# Engineering an antibody Fv against Enterococcus Prp

The starting design is an antibody Fv modeled against a helix and adjoining loop and strand of Prp, a ribosomal processing cysteine protease from Enterococcus.

Target: MIKATFKKNDDYFSSITMNGHAQFSEKGTDIVCAGVSALFITIINELSGEVGVTNSENGQTISFEPTRKNAILLTTLLHGLESIEMQYPENVCVEVIE

Starting design: VH: EVQLVESGGGLVQPGGSLRLSCAASGFDSSSGVSHWVRQAPGKGLEWVASIKHNSGRTYYADSVKGRFTISADTSKNTAYLQMNSLRAEDTAVYYCARINPKQKSGGVLDYWGQGTLVTVSS VL: DIQMTQSPSSLSASVGDRVTITCRASQSINDLLAWYQQKPGKAPKLLIYSADTLESGVPSRFSGSRSGTDFTLTISSLQPEDFATYYCQQGVSWPLTFGQGTKVEIK

Structure prediction before any mutation:
């Protein structure tokens, strides 16, 4: 299960945590990991301002300044991951916490 | 064995409120997504709102955002649609629908209730 | 939003005819398309999911296919009970969207 957790403060996302070991033993696993990785890496590389990376037992957390550009990027990432979740609901879980 | 039963429809004046209920039986109450889909008289199907049971995350059509609230009580296996500030264009049959993510992929609406009529008229 | 464009909006056919209904997505939806049948005064009923997989209990005269973003529902030999309106629906992204519907009338 790949789990993406977006942290929202008021109207802004302030961080995203990606936690996932593929417990996939089946063909669909490579496609899901590739799609999530391509989307995630593309979006994260476009973040502006100061960006922090923290690794923990809960996964990798990317924290960033709540700029307008970063808000658009994170909304795009959220919608993209939600689309993958809809296609592969047992492999991807998207959460938003406050 | 799987059954969805809507209730709460009726006649209401513009600006009024109604609360729809969708009681489910034969489903695992801990997972899945509940949907509300409406159909105006003589018109096509329009998705209205959805709630993911495991996270409580909600989604709304632009036409109802800010006016309608979807909720779920997983202990009762029931979804609700609170409809406020009703308008004439909200007049429709309201269906609840469910998916089971373990058996199908995508946003497929496996099971439908019989629908409940909401009429918004002066 | 993903727009689903169905055609034709209506058709008339004789019992035994081969009937084809098409649905075009405005962008890629992979194979995540469902077909529903709705008879007058009734709730919609799932016929096909994942573009080409028949739901349990659906007669084998119904079939689905995909070519890119174009999807087809085929009834190989139309029966009197197939008088209904048919809808496609994409299940890939929010908001969920339906085609406008195709009304099938039996001559």
């Amino acid at each position: 299960m790949i789990k993406a957790t977006f942290k929202k403060n008021d109207d802004y996302f302030s961080s995203i945590t990606m936690n996932g070991h593929a417990q996939f033993s089946e063909k669909g696993t490579d496609i899901v990991c590739a799609g999530v990785s391509a989307l995630f890496i593309t979006i994260i590389n476009e973040l502006s301002g100061e960006v922090g990376v923290t690794n923990s037992e809960n996964g990798q957390t990317i924290s960033f300044e709540p700029t307008r550009k970063n808000a658009i990027l994170l909304t795009t990432l959220l919608h993209g991951l939600e689309s993958i979740e809809m296609q592969y609901p047992e492999n991807v879980c998207v959460e938003v916490i406050e | 064995e799987v059954q969805l039963v809507e209730s709460g429809g009726g006649l209401v004046q513009p600006g009024g409120s109604l609360r729809l209920s969708c009681a489910a039986s034969g489903f695992d109450s801990s997972s899945g997504v509940s949907h509300w889909v409406r159909q105006a008289p003589g018109k096509g199907l329009e998705w209205v709102a959805s709630i993911k049971h495991n996270s409580g995350r909600t989604y709304y059509a632009d036409s109802v955002k800010g006016r309608f609230t979807i909720s779920a009580d997983t202990s009762k296996n029931t979804a609700y649609l609170q409809m406020n500030s009703l308008r004439a264009e909200d007049t429709a049959v309201y269906y609840c629908a469910r998916i089971n993510p373990k058996q199908k992929s995508g946003g497929v609406l496996d099971y439908w209730g019989q629908g409940t009529l909401v009429t918004v008229s002066s | 939003d993903i727009q689903m464009t169905q055609s034709p909006s209506s058709l008339s056919a004789s019992v035994g005819d081969r009937v084809t209904i098409t649905c075009r997505a405005s962008q890629s939806i992979n194979d995540l398309l469902a077909w529903y049948q709705q008879k007058p005064g009734k709730a919609p009923k799932l016929l096909i999911y994942s573009a080409d997989t028949l739901e349990s209990g659906v007669p084998s005269r119904f079939s689905g296919s995909r070519s890119g973003t174009d999807f087809t529902l085929t009834i190989s030999s139309l029966q009197p009970e197939d008088f209904a309106t048919y809808y496609c629906q994409q299940g890939v992204s929010w908001p969920l969207t339906f085609g406008q519907g195709t009304k099938v009338e039996i001559k």

Nothing here was assayed: every structure and effect on binding is a computed prediction. Numbering is sequential along each chain. Antibody residues are marked heavy or light, and all others belong to Prp.

Light Trp94 and light Leu96 lie against the hydrophobic side chain of Met86, while heavy Pro101 meets Pro89. Heavy Lys52 and heavy Arg57 form salt bridges with Glu85 and Glu82, respectively. Each trial mutates the best design so far, called the reference.

## Trial 1: Heavy Y59I/G106R

Heavy Y59I/G106R appears detrimental to predicted binding. In the reference, heavy Tyr59 hydrogen-bonds to Glu82, and heavy Gly106 pairs backbone to backbone with Met86. Isoleucine lacks the hydroxyl and arginine may crowd the loop, but the variant cannot be placed reliably, so the cause is uncertain.

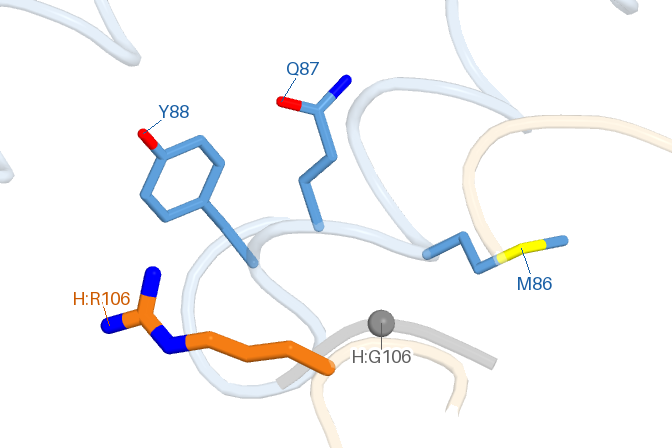
Heavy G106R is overlaid on the earlier pose near Met86, Gln87 and Tyr88, with the old residue gray, the new orange and the target blue. Only one of the repeated predictions is pictured each time, with dashes for its possible hydrogen bonds; the text counts only contacts that most of the models share.

## Trial 2: Heavy S105G, light L32F

The modeled complex suggests that heavy S105G with light L32F leaves binding about the same. Heavy position 105 only grazes Prp before and after, and light Phe32 rests on Gln87 as leucine did. The reference stands.

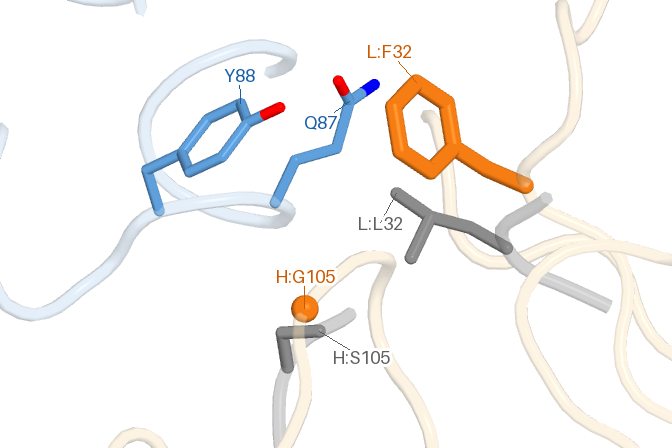
Heavy S105G and light L32F are shown with Gln87 and Tyr88.

## Trial 3: Heavy Q103P, light V92L/S93R

The variant carrying heavy Q103P and light V92L/S93R is predicted to bind more favorably, becoming the reference. Light Leu92 keeps the backbone hydrogen bond to Ser83 and adds packing. Light Arg93 reaches His79, packing and hydrogen-bonding where the shorter serine did neither. Heavy Pro103 hardly meets Prp but may stiffen its loop, since heavy Lys104 now bonds to the Gln87 backbone and lies against Tyr88. No single mutation can be credited.

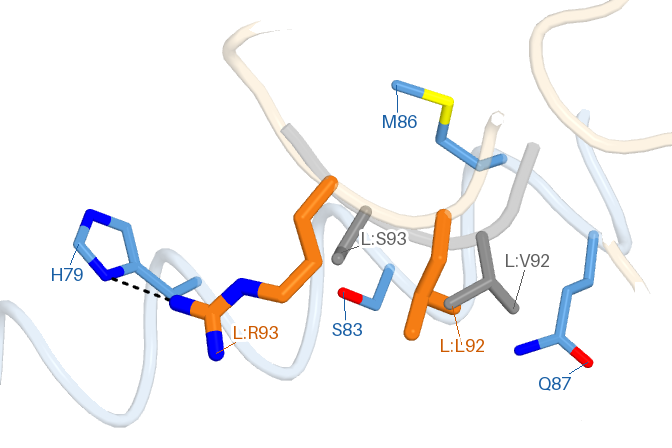
Light V92L/S93R is shown with His79, Ser83, Met86 and Gln87.

## Trial 4: Heavy Y59I/K104H

Introducing heavy Y59I/K104H sharply decreases predicted affinity. It puts at risk both the heavy Tyr59 bond to Glu82 and the heavy Lys104 contacts with Gln87 and Tyr88. No dependable pose emerges to show which matters.

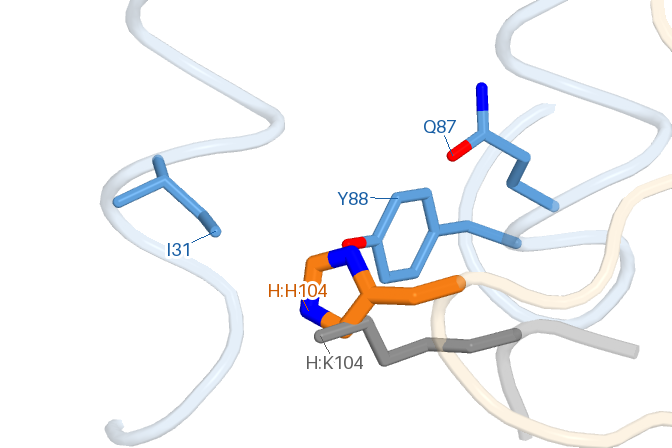
Heavy K104H is shown with Ile31, Gln87 and Tyr88.

## Trial 5: Heavy Y59F, light L32E

The predicted effect of heavy Y59F with light L32E is to reduce binding greatly. Phenylalanine lacks the hydroxyl that bonded to Glu82, and glutamate puts charge where leucine packed against Gln87. Either could be costly, but the variant's placement is unresolved.

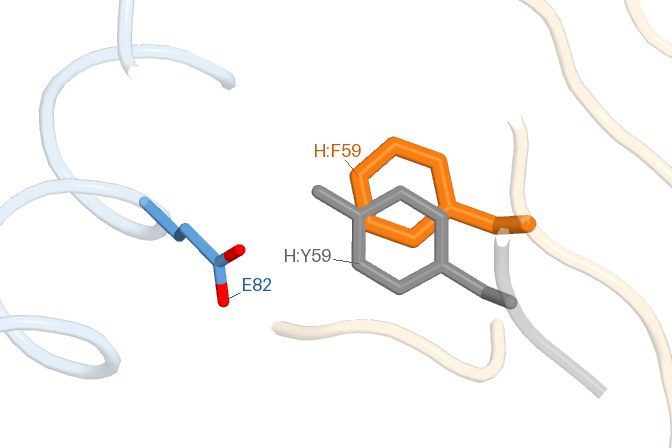
Heavy Y59F is shown with Glu82.

## Trial 6: Heavy R57W/G106M

Heavy R57W/G106M yields a looser predicted binder. Tryptophan retains contact with Val96 but forfeits the Glu82 salt bridge. Heavy Met106 packs against Glu85 and Met86 and bonds to the latter's backbone, yet heavy Lys104 releases Gln87 and Tyr88, and light Leu92 loses its Ser83 bond. These losses seem to outweigh the local gain.

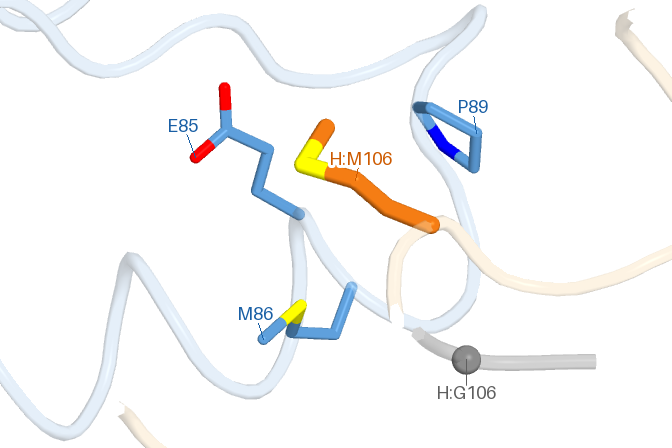
Heavy G106M is shown with Glu85, Met86 and Pro89, with the old binder overlaid on the new pose.

## Trial 7: Heavy I99K/K102D

Heavy I99K/K102D appears beneficial to predicted binding and is carried forward. Where isoleucine made no lasting contact, heavy Lys99 hydrogen-bonds to the Met86 backbone and meets Pro89, a reach suited to its long, amine-tipped chain. Heavy position 102 stays clear of Prp, though its charge reversal may contribute.

The pose also shifts. Heavy Gly32 bonds to Glu90, heavy Val33 meets Pro89, and heavy Lys52 trades the backbone of Val94 for that of Pro89. Heavy Arg57 leaves Glu82 and Val96.

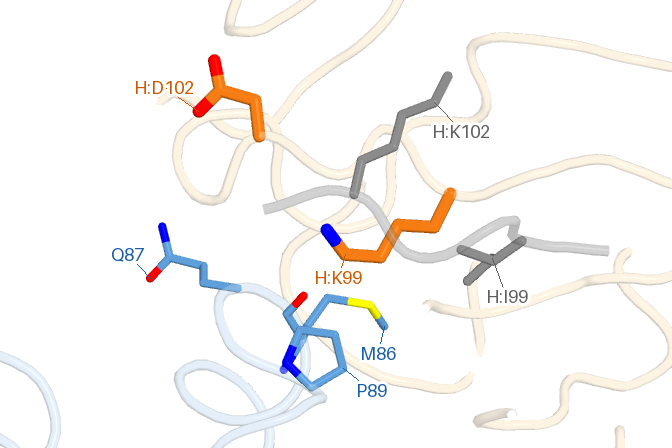
Heavy I99K/K102D is shown with Met86, Gln87 and Pro89.

## Trial 8: Light L32F/L92V/W94D

The modeled complex suggests that light L32F/L92V/W94D loosens binding greatly. Phenylalanine gains packing against Gln87, but valine only brushes Ser83, and aspartate gives up tryptophan's broad contact with Glu85 and Met86. Heavy Gly32 and heavy Lys52 also lose hydrogen bonds. A small acid probably suits this partly hydrophobic, partly acidic patch poorly.

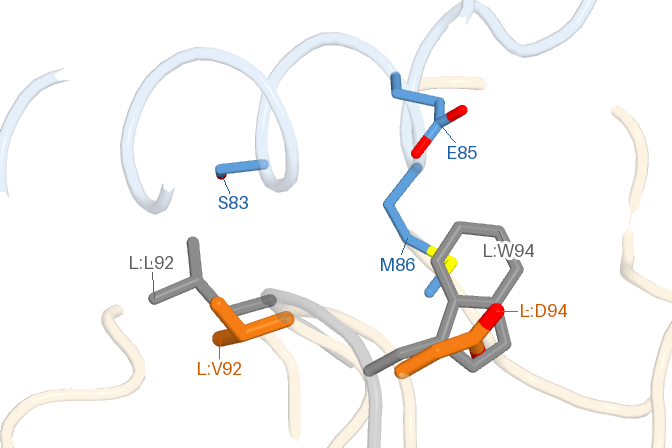
Light L92V/W94D is shown with Ser83, Glu85 and Met86.

## Trial 9: Heavy K52V/N54S

In simulations, the heavy K52V/N54S variant is predicted to bind more favorably, and it becomes the reference. Valine keeps lysine's packing against Pro89 while surrendering its hydrogen bonds and Glu85 salt bridge. Where asparagine merely rested on Glu90, serine hydrogen-bonds to it and to the Pro89 backbone. Heavy Ser55 gains Cys93, and light Leu92 regains its Ser83 bond, although heavy Lys99 leaves Pro89. The smaller pair may let the loop fit more closely.

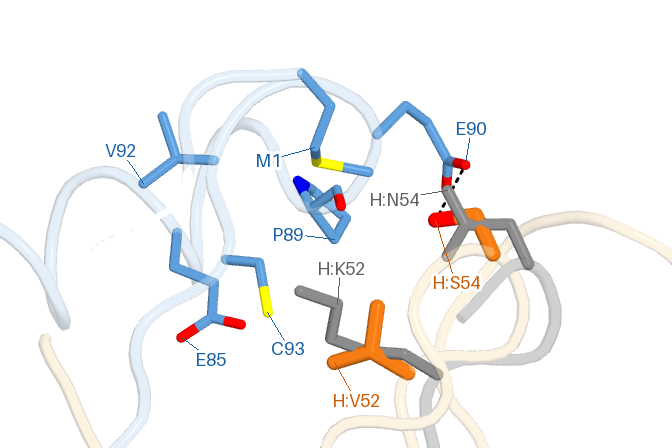
Heavy K52V/N54S is shown with Glu85, Pro89, Glu90 and Cys93.

## Trial 10: Heavy S30E/G107P

Introducing heavy S30E/G107P greatly decreases computed affinity. Glutamate loses serine's faint contact with Glu90. Proline presses against Met86, while heavy Lys99 loses its hold there and heavy Pro103 loses a backbone bond to Gln87. The rigid ring may distort this loop.

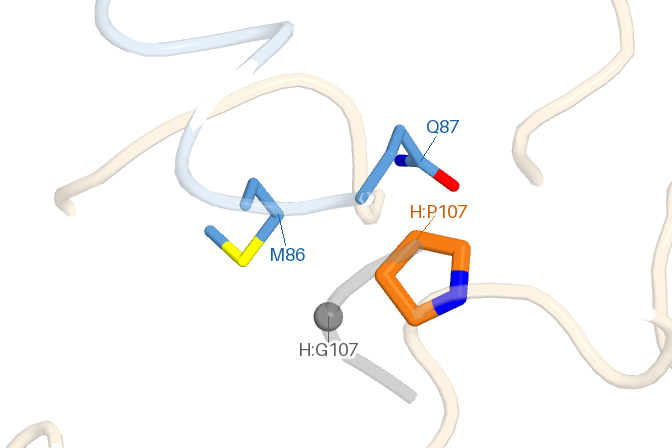
Heavy G107P is shown with Met86 and Gln87.

## Trial 11: Heavy Y59F, light R93Y

The expected effect of heavy Y59F with light R93Y is a large loss of binding. In the reference, heavy Tyr59 now hydrogen-bonds to Glu85, and light Arg93 lies along His79 and Glu82. Removing a hydroxyl and a positive charge near these acids may hurt, but no trustworthy pose confirms this.

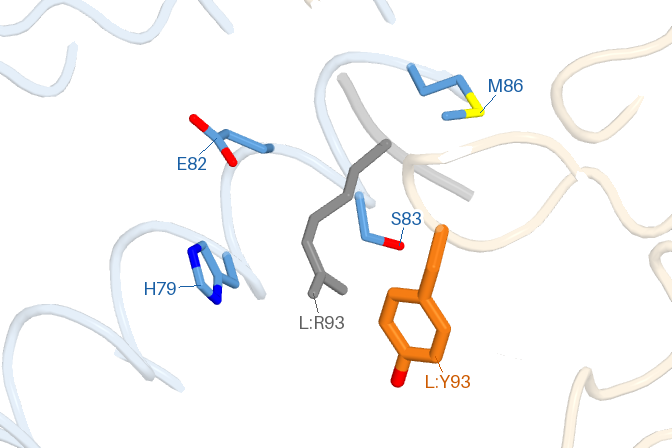
Light R93Y is shown with His79, Glu82, Ser83 and Met86.

## Trial 12: Heavy Y59D/P103G

Heavy Y59D/P103G yields a far looser predicted binder. Aspartate could repel Glu85, and glycine could slacken the loop where proline contacted Gln87 and Tyr88. Without a settled pose, both explanations are conjecture.

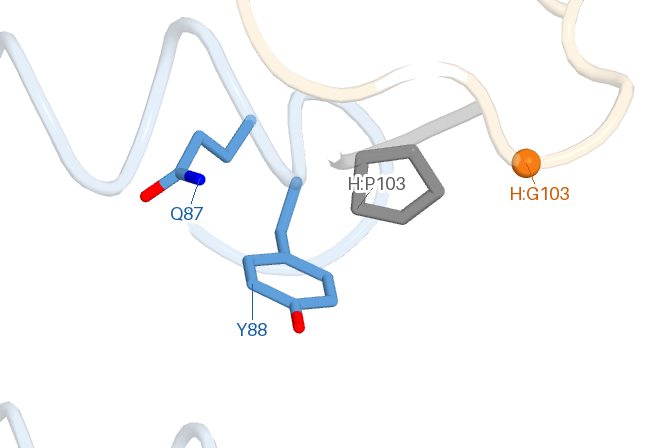
Heavy P103G is overlaid on the earlier pose beside Gln87 and Tyr88.

## Trial 13: Heavy R57P, light W94L

Heavy R57P with light W94L appears strongly detrimental to modeled binding. Proline touches Cys93 but drops arginine's bond to the Val94 backbone. Nearby, heavy Ser54 loses both hydrogen bonds and heavy Ser55 leaves Cys93, suggesting a disturbed loop. Leucine covers Met86 but, unlike tryptophan, misses Glu85.

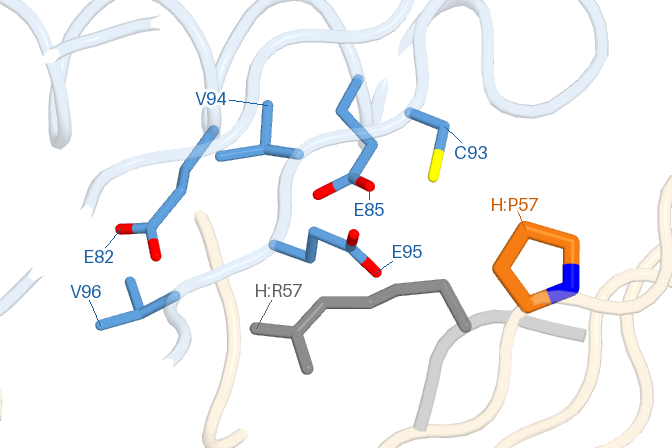
Heavy R57P is shown with Glu82, Glu85 and Cys93 through Val96.

## Trial 14: Light L32M/L96M

The modeled complex suggests that light L32M/L96M loosens binding markedly. Light Met32 gains packing against Gln87, and light Met96 keeps Met86. However, heavy Lys99 loses Met86 and heavy Pro103 loses its Gln87 bond. Even conservative mutations may unsettle the partner chain where both share target residues.

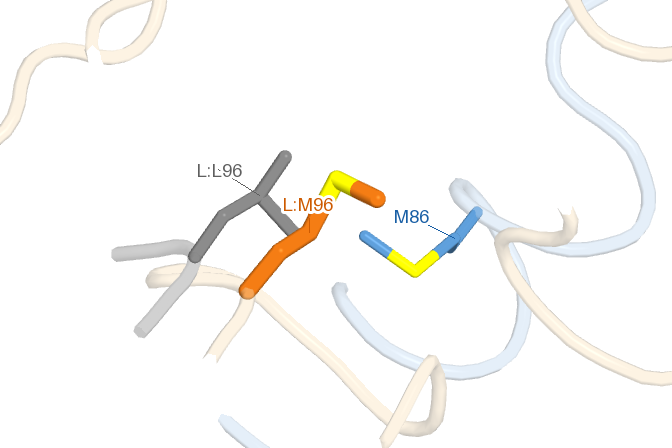
Light L96M is shown with Met86.

## Trial 15: Heavy R57H/Y59L, light L92E

The variant carrying heavy R57H/Y59L and light L92E is expected to bind less favorably than the reference. Histidine keeps the Val94 bond and adds Glu85 and Cys93, but leucine abandons tyrosine's contacts with Glu85. Glutamate bonds to Ser83 without the former packing. Heavy Ser54 also loses its hydrogen bonds and heavy Ser55 its packing, which may help offset histidine's gains.

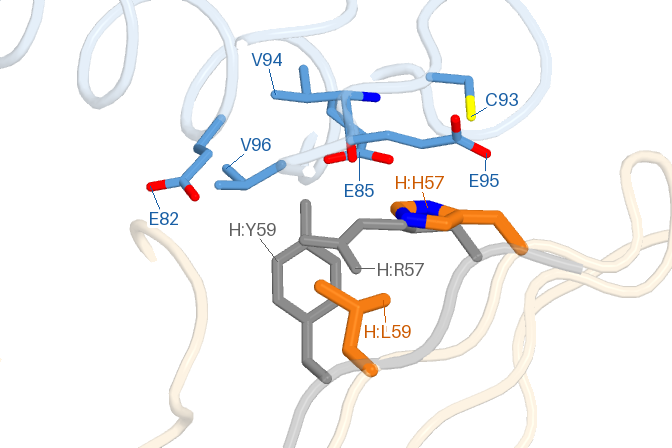
Heavy R57H/Y59L is shown with Glu82, Glu85, Cys93 and Val94.

## Trial 16: Heavy G32N/P103N, light L96K

Introducing heavy G32N/P103N with light L96K steeply decreases predicted affinity. The replaced residues engaged Glu90, Gln87 and Tyr88, and Met86, respectively. Burying lysine against methionine could be costly, but the complex is too uncertain to assign blame.

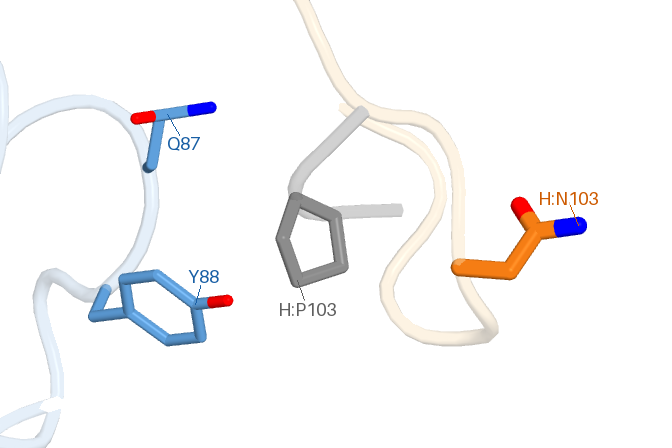
Heavy P103N is overlaid on the earlier pose beside Gln87 and Tyr88.

## Trial 17: Heavy S30F/Y59P

Heavy S30F/Y59P does essentially nothing to predicted binding, and the reference stands. Neither new residue holds Prp, so tyrosine's Glu85 contacts vanish, as do bonds elsewhere to Glu90 and Ser83. Heavy Arg57 may compensate by packing against Glu85 and forming a salt bridge with Glu82. The tyrosine thus seems replaceable in some settings.

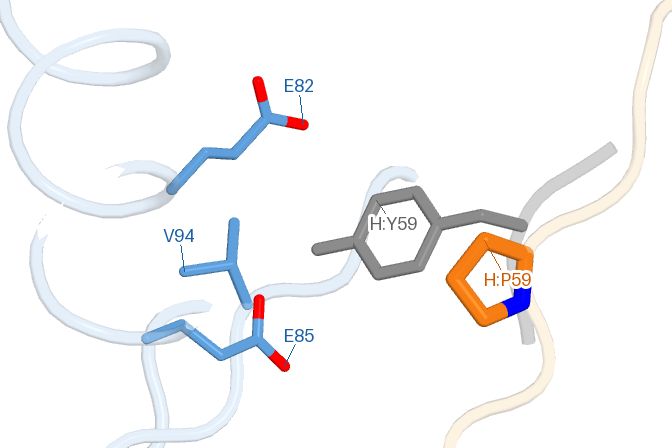
Heavy Y59P is shown with Glu82, Glu85 and Val94.

## What Prp wants from a binder

The best design comes from trial 9 and carries heavy K52V/N54S/I99K/K102D/Q103P and light V92L/S93R. It is predicted to bind far better than the start, with moderate confidence in its interface.

Final design: VH: EVQLVESGGGLVQPGGSLRLSCAASGFDSSSGVSHWVRQAPGKGLEWVASIVHSSGRTYYADSVKGRFTISADTSKNTAYLQMNSLRAEDTAVYYCARKNPDPKSGGVLDYWGQGTLVTVSS VL: DIQMTQSPSSLSASVGDRVTITCRASQSINDLLAWYQQKPGKAPKLLIYSADTLESGVPSRFSGSRSGTDFTLTISSLQPEDFATYYCQQGLRWPLTFGQGTKVEIK

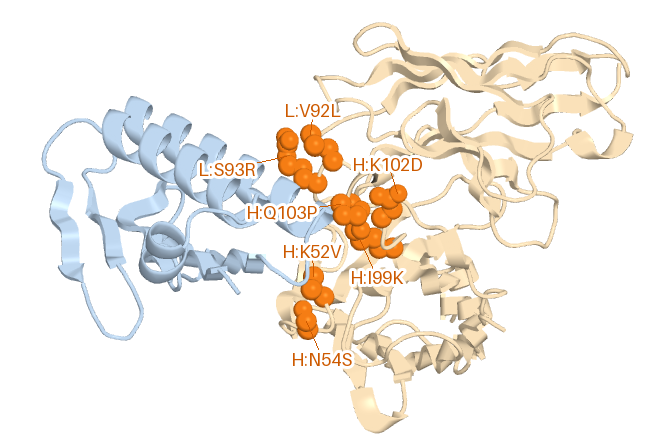
The final complex shows Prp in pale blue and the Fv in pale orange, with mutated side chains as orange spheres.

The predictions favor surrounding Met86 with a broad aromatic at light 94, leucine at light 96 and a long hydrogen-bond donor at heavy 99. Along the same helix, they favor light Leu92 against Ser83, light Arg93 against His79 and Glu82, and rigid heavy Pro103 at Gln87 and the adjoining Tyr88. Small residues suit the target's loop: heavy Val33 and heavy Val52 pack against Pro89, while heavy Gly32 and heavy Ser54 bond to Glu90. Heavy Arg57 and heavy Tyr59 add hydrogen bonds to Val94 and Glu85, and most variants lacking that tyrosine fare poorly.

Because mutations always came in groups, individual preferences remain inferences. Within that limit, the predictions disfavor charge at light 94 or 96, larger replacements for the glycines at heavy 106 and 107, and extra packing that costs the hydrogen bonds to Met86 and Gln87.